Interviewer: The target is the phage head-tail joining protein domain-containing protein from Lentisphaerota.

Target sequence: MGLLEEAAAWLNDQREECLSVPIEYLSKGGTPARMTATIGRTLFRSENEYGVTIRVESRDFLVSADQMPREPQRGDRITYAGRIYEVLAPNGEPVWRWSGPQHVTRRIHTKEIGGING

Starting minibinder sequence: MSMREKAEQIIKRMEEILKALLELAKNVDKDDVEMMLKIKDFIQELMEDADELANYLEKLPENFSKEVRKIRKIRRELFKILIKYLAQYHN

The two are predicted to dock like this:
């Protein structure tokens, strides 16, 4: 056994080696920290009481937990490629979840809120 | 190691993982909700990274069309596993 754990570890290594991009992470009240992330996407879907499907797409940043001394919190910010993203998720969903079964990479949900001012 | 050599190594490993995932999905106890979800989640993660790798290779000035086609084929095979063995659980 351990197939999923071995495959997930391999996948995390490839993310770090081939797919990682630099970001800056700013905790509320904290100092910006440089780290690396992989880019992802989550589609949040729900139906209101009238049967209308509401779609909210999140820009995800996948960050190894060992790069982050604290869990992501709503309102934290990520800067990537000249854009600013706010850590949040719709409808009271958690702002992050584990990526994979080994619980070593956090998938952080964000929304773009603007570009970097110099 | 060149980017082509690295891409080829990743593709080979993804093909091995695809084969192993197919066997795992075929043989998982369909009442084992936790294991079914773990397999589904990993396949979805791998499909996402396959898409990102293919997109990255397409943007490079060097031609990686052969590698991109292989990656996209693997992505489709992963999706078939989800549909055939794991979608029943979700619905």
């Amino acid at each position: 056994m351990g197939l999923l754990e071995e495959a997930a570890a391999w996948l995390n290594d490839q993310r770090e080696e081939c797919l990682s991009v630099p970001i800056e992470y700013l905790s509320k009240g904290g100092t910006p920290a440089r780290m690396t992330a992989t880019i992802g996407r989550t589609l949040f879907r729900s139906e209101n009481e009238y049967g209308v499907t509401i779609r909210v797409e999140s820009r995800d940043f996948l960050v190894s937990a060992d790069q982050m001394p604290r869990e992501p919190q709503r309102g934290d910010r990520i800067t990537y490629a000249g854009r600013i993203y706010e850590v949040l998720a719709p409808n009271g969903e958690p702002v992050w979840r584990w990526s994979g079964p080994q619980h070593v990479t956090r998938r952080i949900h964000t929304k773009e809120i603007g570009g970097i001012n110099g | 190691m060149s980017m082509r050599e690295k891409a080829e190594q990743i593709i080979k490993r993804m093909e091995e993982i695809l084969k192993a995932l197919l066997e795992l999905a075929k043989n998982v106890d369909k009442d084992d909700v936790e294991m079914m979800l773990k397999i589904k989640d990993f396949i979805q993660e791998l499909m996402e990274d396959a898409d990102e790798l293919a997109n990255y290779l397409e943007k490079l000035p060097e031609n990686f069309s052969k590698e991109v086609r292989k990656i996209r084929k693997i992505r489709r095979e992963l999706f078939k596993i989800l549909i055939k063995y794991l979608a029943q659980y979700h619905n």

Designer: Every structure and outcome here comes from comparing computed predictions, and none is measured.

Interviewer: What is the verdict on L24M in the starting binder?

Designer: Neutral, as predicted. L24, on the binder's first helix, rests against target L3 and L4. Methionine is also hydrophobic and similar in size, and it reaches the same leucines. The starting sequence remains the best design so far.

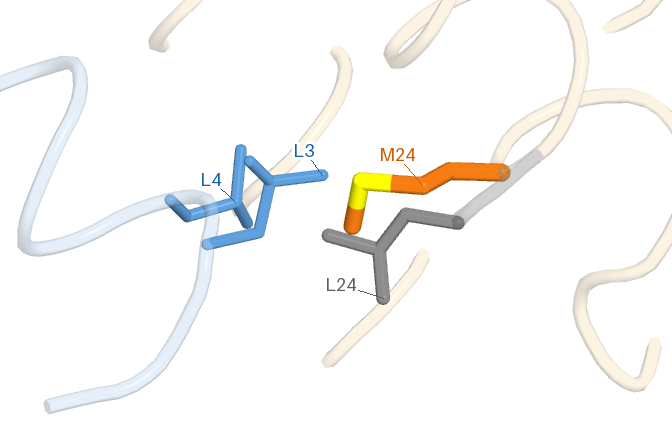
L24M beside target L3 and L4, with the old side chain in gray, the new one in orange and target residues in blue. Throughout, dashed lines are the polar contacts of just the one model drawn; the discussion ignores those that don't recur across predictions.

Interviewer: Is the R13F mutant predicted to bind more tightly than the best design so far?

Designer: No, far less tightly. R13, also on the first helix, lies against target W10. Phenylalanine might seem a natural partner for tryptophan, but the mutant cannot be placed reliably on the target. Arginine may suit this spot because it can lie along an aromatic ring while keeping its charged end in water.

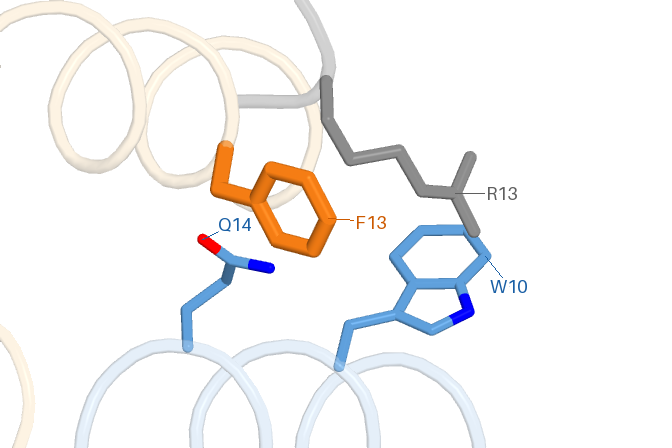
R13F with target W10 and Q14.

Interviewer: Suppose someone swaps in K6I. Would that be an upgrade for binding?

Designer: No, a large predicted downgrade. From the first helix, K6 forms a hydrogen bond to target Q14 and a salt bridge with target E17, and touches target C18. Isoleucine can supply neither polar interaction, which may be why no convincing complex emerges.

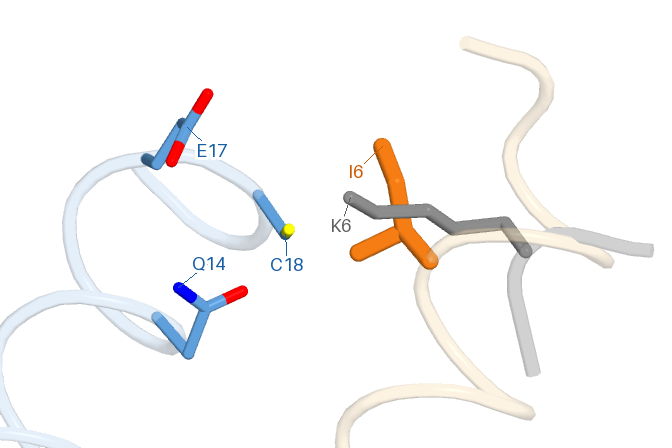
K6I with target Q14, E17 and C18.

Interviewer: So if I introduce F42L, does binding go down?

Designer: Yes, predicted binding drops sharply. F42, on the binder's second helix, covers a hydrophobic patch formed by target L4, A7, A8 and L11. With leucine, the binder's placement becomes uncertain. The smaller, branched side chain probably cannot cover that helical surface as a flat ring does.

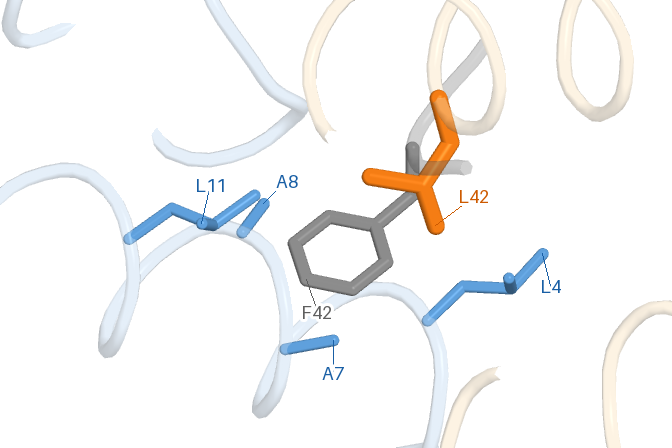
F42L with target L4, A7, A8 and L11.

Interviewer: Is L24R expected to increase affinity?

Designer: No, a large decrease is expected. It puts a charge where binder L24 meets target L3 and L4, and no dependable binding arrangement remains. Since methionine is tolerated, this position seems to need hydrophobic character more than the exact shape of leucine.

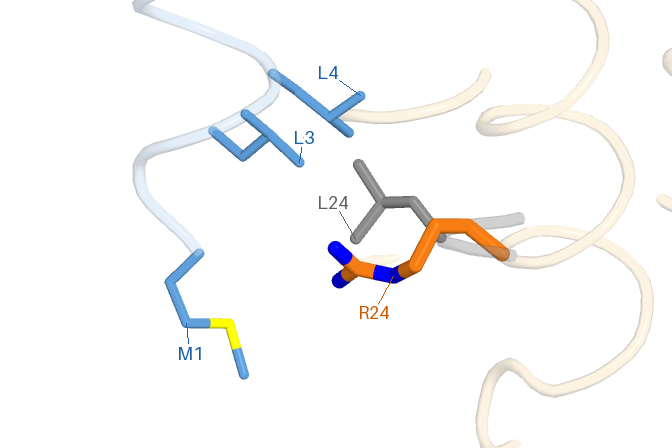
L24R with target M1, L3 and L4.

Interviewer: What is the verdict on I10V?

Designer: Detrimental, in the prediction. I10 on the first helix leans on target W10, and valine still does. The partner is unchanged, but valine is shorter by a carbon, so it plausibly buries less of the tryptophan ring.

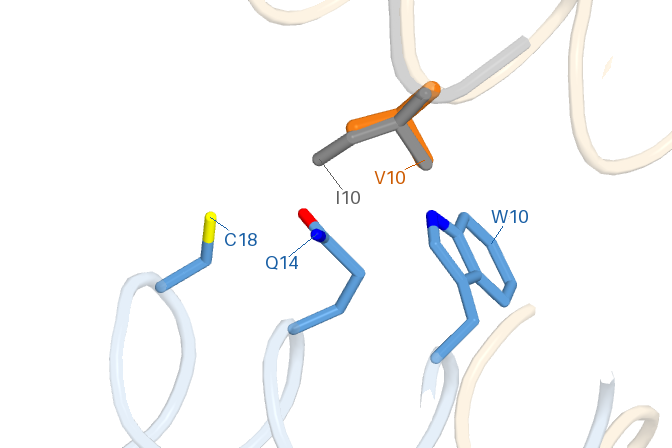
I10V with target W10, Q14 and C18.

Interviewer: Does the K6A mutant bind more tightly than the best design so far?

Designer: No, it is predicted to bind much less tightly. Alanine cannot reproduce lysine's polar links to target Q14 and E17, and the binder has no clear position on the target. As both isoleucine and alanine fare badly, the likely cause is the missing long, charged side chain, more than crowding by its replacement.

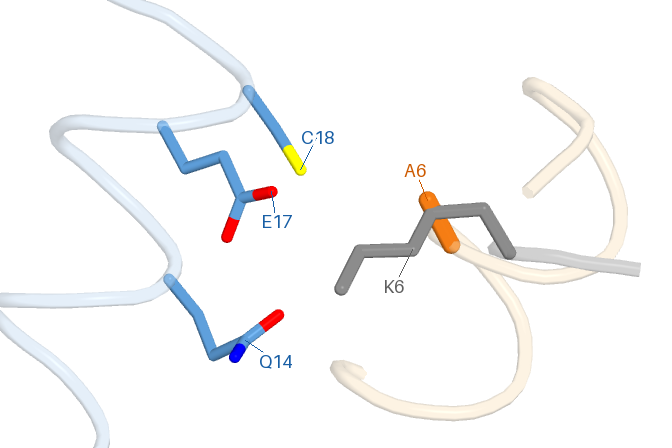
K6A with target Q14, E17 and C18.

Interviewer: Suppose I17L goes in. Is that an upgrade?

Designer: Yes, a predicted upgrade. On the first helix, both isoleucine and leucine sit against target A7 and W10, while binder M14 loses its contact with that tryptophan in the mutant. The contacts don't explain the gain, though leucine generally favors a helix more than isoleucine does. I17L is carried forward into the best design so far.

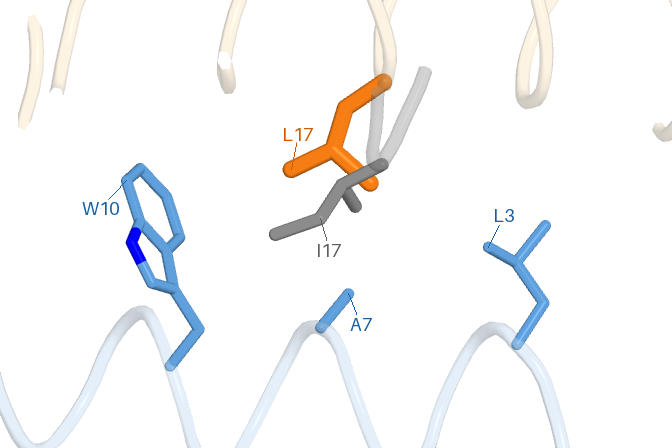
I17L with target L3, A7 and W10.

Interviewer: If I add H90R to that, does binding go down?

Designer: No, predicted binding holds steady. Position 90 is in a loop at the binder's end, where neither histidine nor arginine keeps a consistent contact with the target. The added charge has no evident partner, and H90 stays.

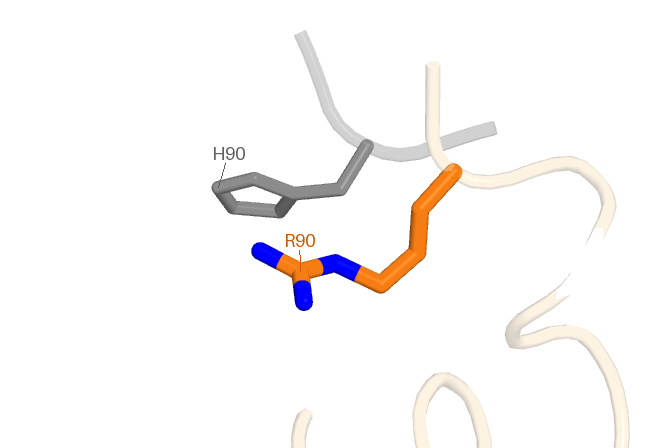
H90R, with no target residue close enough to be drawn.

Interviewer: Is E52N expected to increase affinity?

Designer: Yes, an increase is expected. E52, on the second helix, touches target L19, a hydrophobic neighbor with little to offer a carboxylate. Asparagine instead makes a hydrogen bond to the backbone of target I39, in a strand. That better chemical match probably accounts for the gain, even though binder K6 loses contact with target C18. The best design so far is now I17L+E52N.

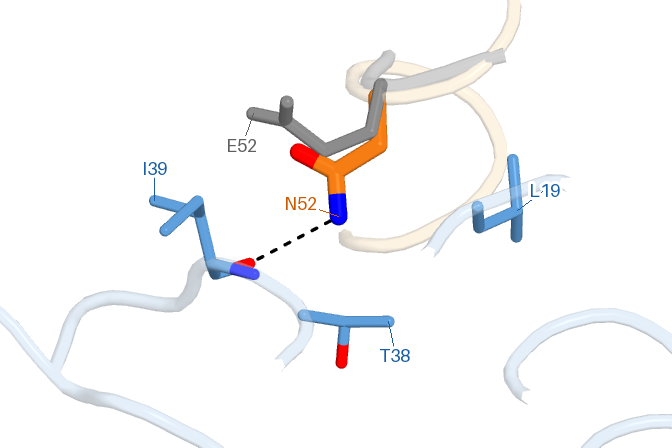
E52N with target L19, T38 and I39.

Interviewer: And the verdict on E45Y?

Designer: Strongly detrimental, by prediction. E45 on the second helix forms salt bridges with target R15 and R107, and both touches and hydrogen-bonds to S99 in a target loop. With tyrosine, the complex is no longer modelled with confidence. A bulky, neutral ring is presumably a poor replacement for a negative charge between arginines.

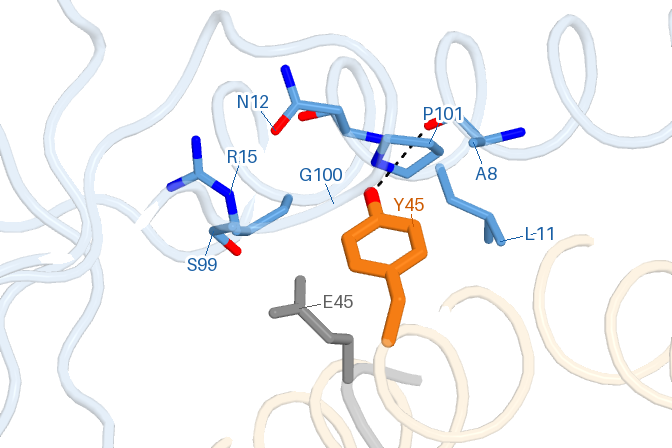
E45Y with nearby target residues, including L11, R15, S99 and G100.

Interviewer: Does the N52M mutant bind more tightly than the best design so far?

Designer: No, its computed binding is far weaker. Methionine lies against target L19 and I39 but gives up asparagine's hydrogen bond to the I39 backbone. Glutamate also lacks that bond and also trails asparagine, which suggests that the bond matters more here than hydrophobic contact. N52 stays.

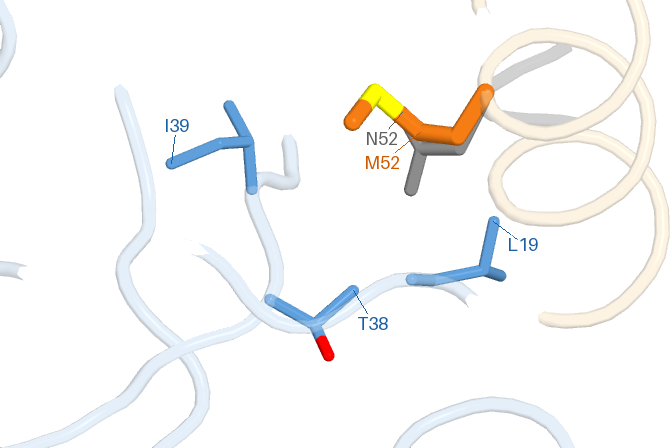
N52M with target L19, T38 and I39.

Interviewer: Would swapping in N91E be an upgrade?

Designer: No, the prediction is more of a wash. N91, the binder's last residue, only grazes target L43 and R55, and glutamate only brushes target R45. Such a marginal encounter at the end of a loop probably adds little, even between opposite charges. The substitution is not kept.

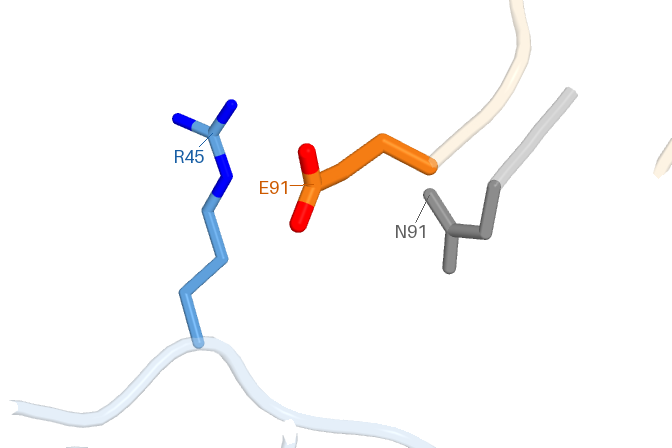
N91E near target R45, with the old binder laid onto the new pose.

Interviewer: So if I introduce K6R, does binding go down?

Designer: No, it is predicted to hold steady. Arginine keeps the salt bridge with target E17, loses the hydrogen bond to target Q14 and touches target C18. Elsewhere, binder N91 gains a hydrogen bond to the backbone of target L43. Set beside isoleucine and alanine, this points to a long, positive side chain as the main requirement. K6 is retained.

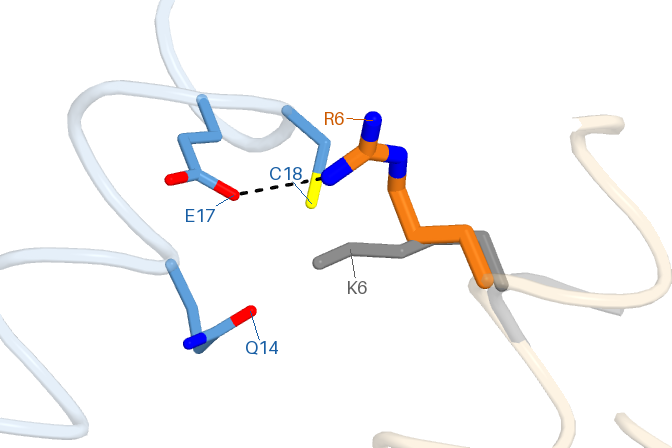
K6R with target Q14, E17 and C18.

Interviewer: Is E48Q expected to raise affinity?

Designer: No, a decrease is expected. E48, on the second helix, sits against target G40, hydrogen-bonds to the backbone of target R41 and forms a salt bridge with target R107, though it is also near the negative target D60. Glutamine keeps the G40 and R41 contacts and removes the like-charge pairing, but reduces the salt bridge to a hydrogen bond. The attraction apparently outweighs the repulsion.

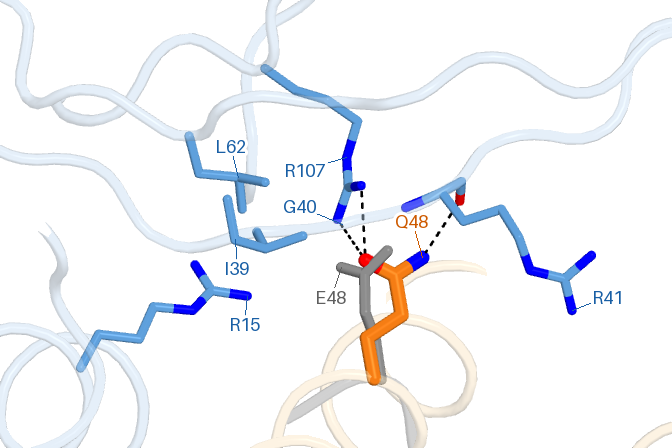
E48Q with nearby target residues, including G40, R41 and R107.

Interviewer: What is the verdict on F42M?

Designer: Highly detrimental to predicted binding. Without the ring over target L4, A7, A8 and L11, the binder has no well-defined placement. Methionine and leucine are both hydrophobic, and both fall far short, so hydrophobicity alone seems insufficient for this patch.

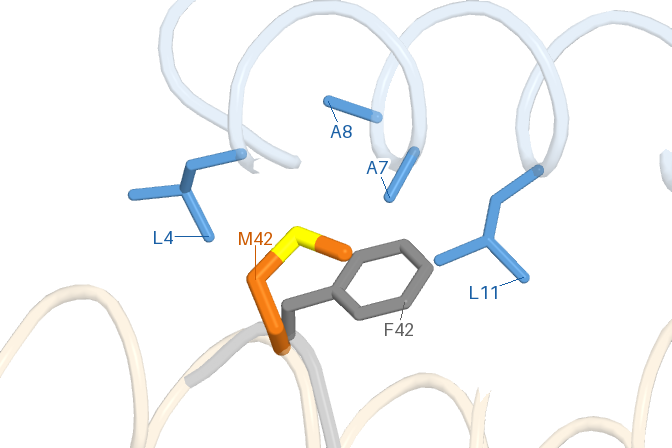
F42M with target L4, A7, A8 and L11.

Interviewer: Does the D49F mutant bind more tightly than the best design so far?

Designer: Yes, more tightly, as modelled. D49 on the second helix touches target L11, R15 and L19 and forms a salt bridge with that arginine. Phenylalanine loses the bridge but keeps those neighbors and adds target Q14, while binder Y56 comes into contact with target L19. A ring probably suits this leucine-lined site better than a charge, especially as binder E45 still pairs with target R15. The best design so far becomes I17L+D49F+E52N.

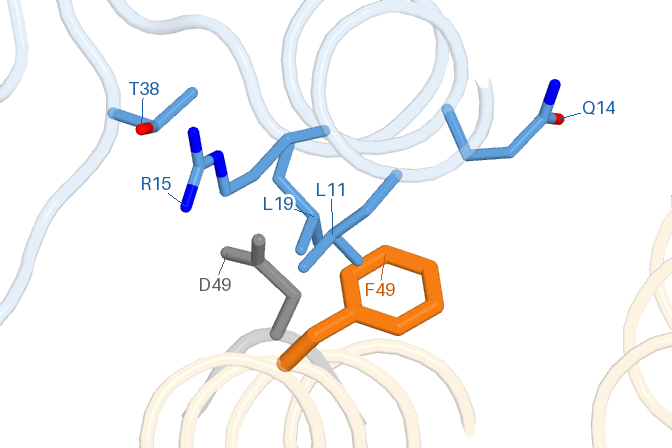
D49F with target L11, Q14, R15, L19 and T38.

Interviewer: Suppose someone now swaps in L17S. Would that be an upgrade?

Designer: No, it is predicted to be a wash. Serine gives up leucine's contacts with target A7 and W10, and binder A20 no longer meets target L3. The contacts don't explain why this costs so little. Perhaps the second helix, now carrying F49 and N52, makes position 17 less important. L17 stays.

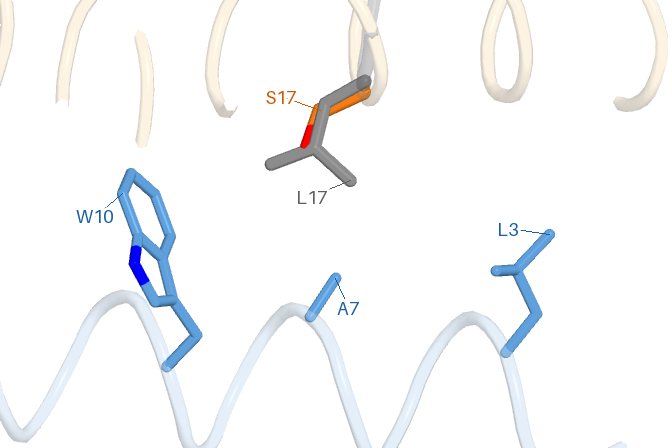
L17S with target L3, A7 and W10.

Interviewer: If I introduce F42Y, does binding drop?

Designer: No, computed binding is about the same. Tyrosine covers target L4, A7, A8 and L11 as phenylalanine does, and adds a hydrogen bond to the A7 backbone, while binder L17 loses contact with that alanine. Together with leucine and methionine, this suggests that the aromatic ring is what counts. F42 is retained.

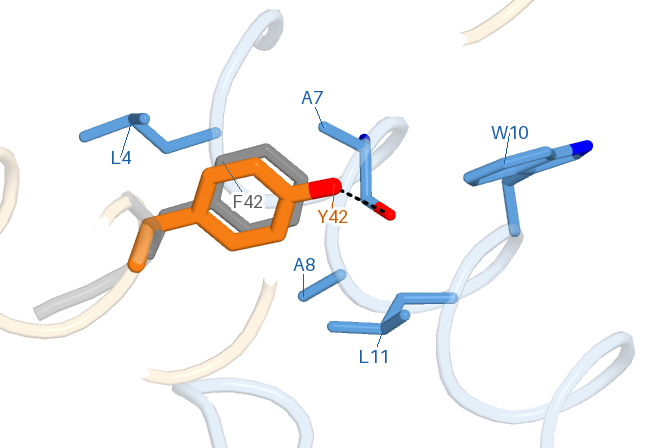
F42Y with target L4, A7, A8, W10 and L11.

Interviewer: Which design is best overall?

Designer: I17L+D49F+E52N. Its predicted binding is far better than that of the starting design, and its interface is modelled with confidence.

Final sequence: MSMREKAEQIIKRMEELLKALLELAKNVDKDDVEMMLKIKDFIQELMEFADNLANYLEKLPENFSKEVRKIRKIRRELFKILIKYLAQYHN

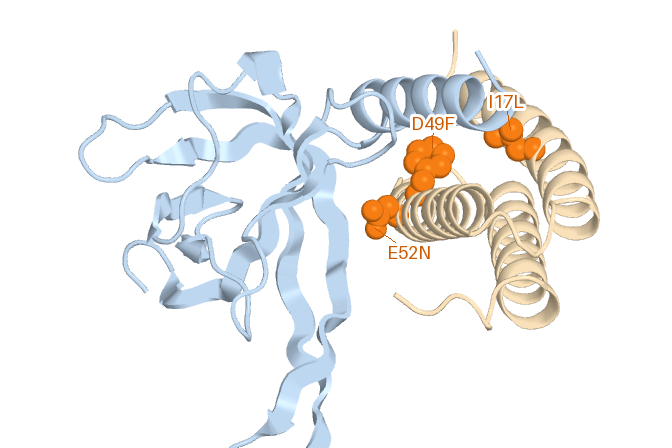
The whole final complex, with the target in pale blue, the binder in pale orange and the side chains of I17L+D49F+E52N as orange spheres.

Interviewer: What does this target want from a binder?

Designer: On the binder's second helix, the predictions favor aromatic rings against the target's helical surface: phenylalanine or tyrosine at 42, and phenylalanine at 49. Beside these, they favor glutamates at 45 and 48 to meet the target's arginines, and asparagine at 52 to bond with the backbone of target I39.

On the first helix, they favor lysine or arginine at 6 opposite target E17, isoleucine at 10 and arginine at 13 against target W10, and leucine or methionine at 24 near target L3 and L4. Leucine is preferred to isoleucine at 17, although serine is tolerated once F49 and N52 are present. The substitutions at the binder's tail, 90 and 91, make little difference.

The predictions argue against removing the binder's charges at 6, 13, 45 or 48, putting arginine at 24, shortening the side chain at 10, losing the ring at 42, or trading the hydrogen bond at 52 for hydrophobic contact.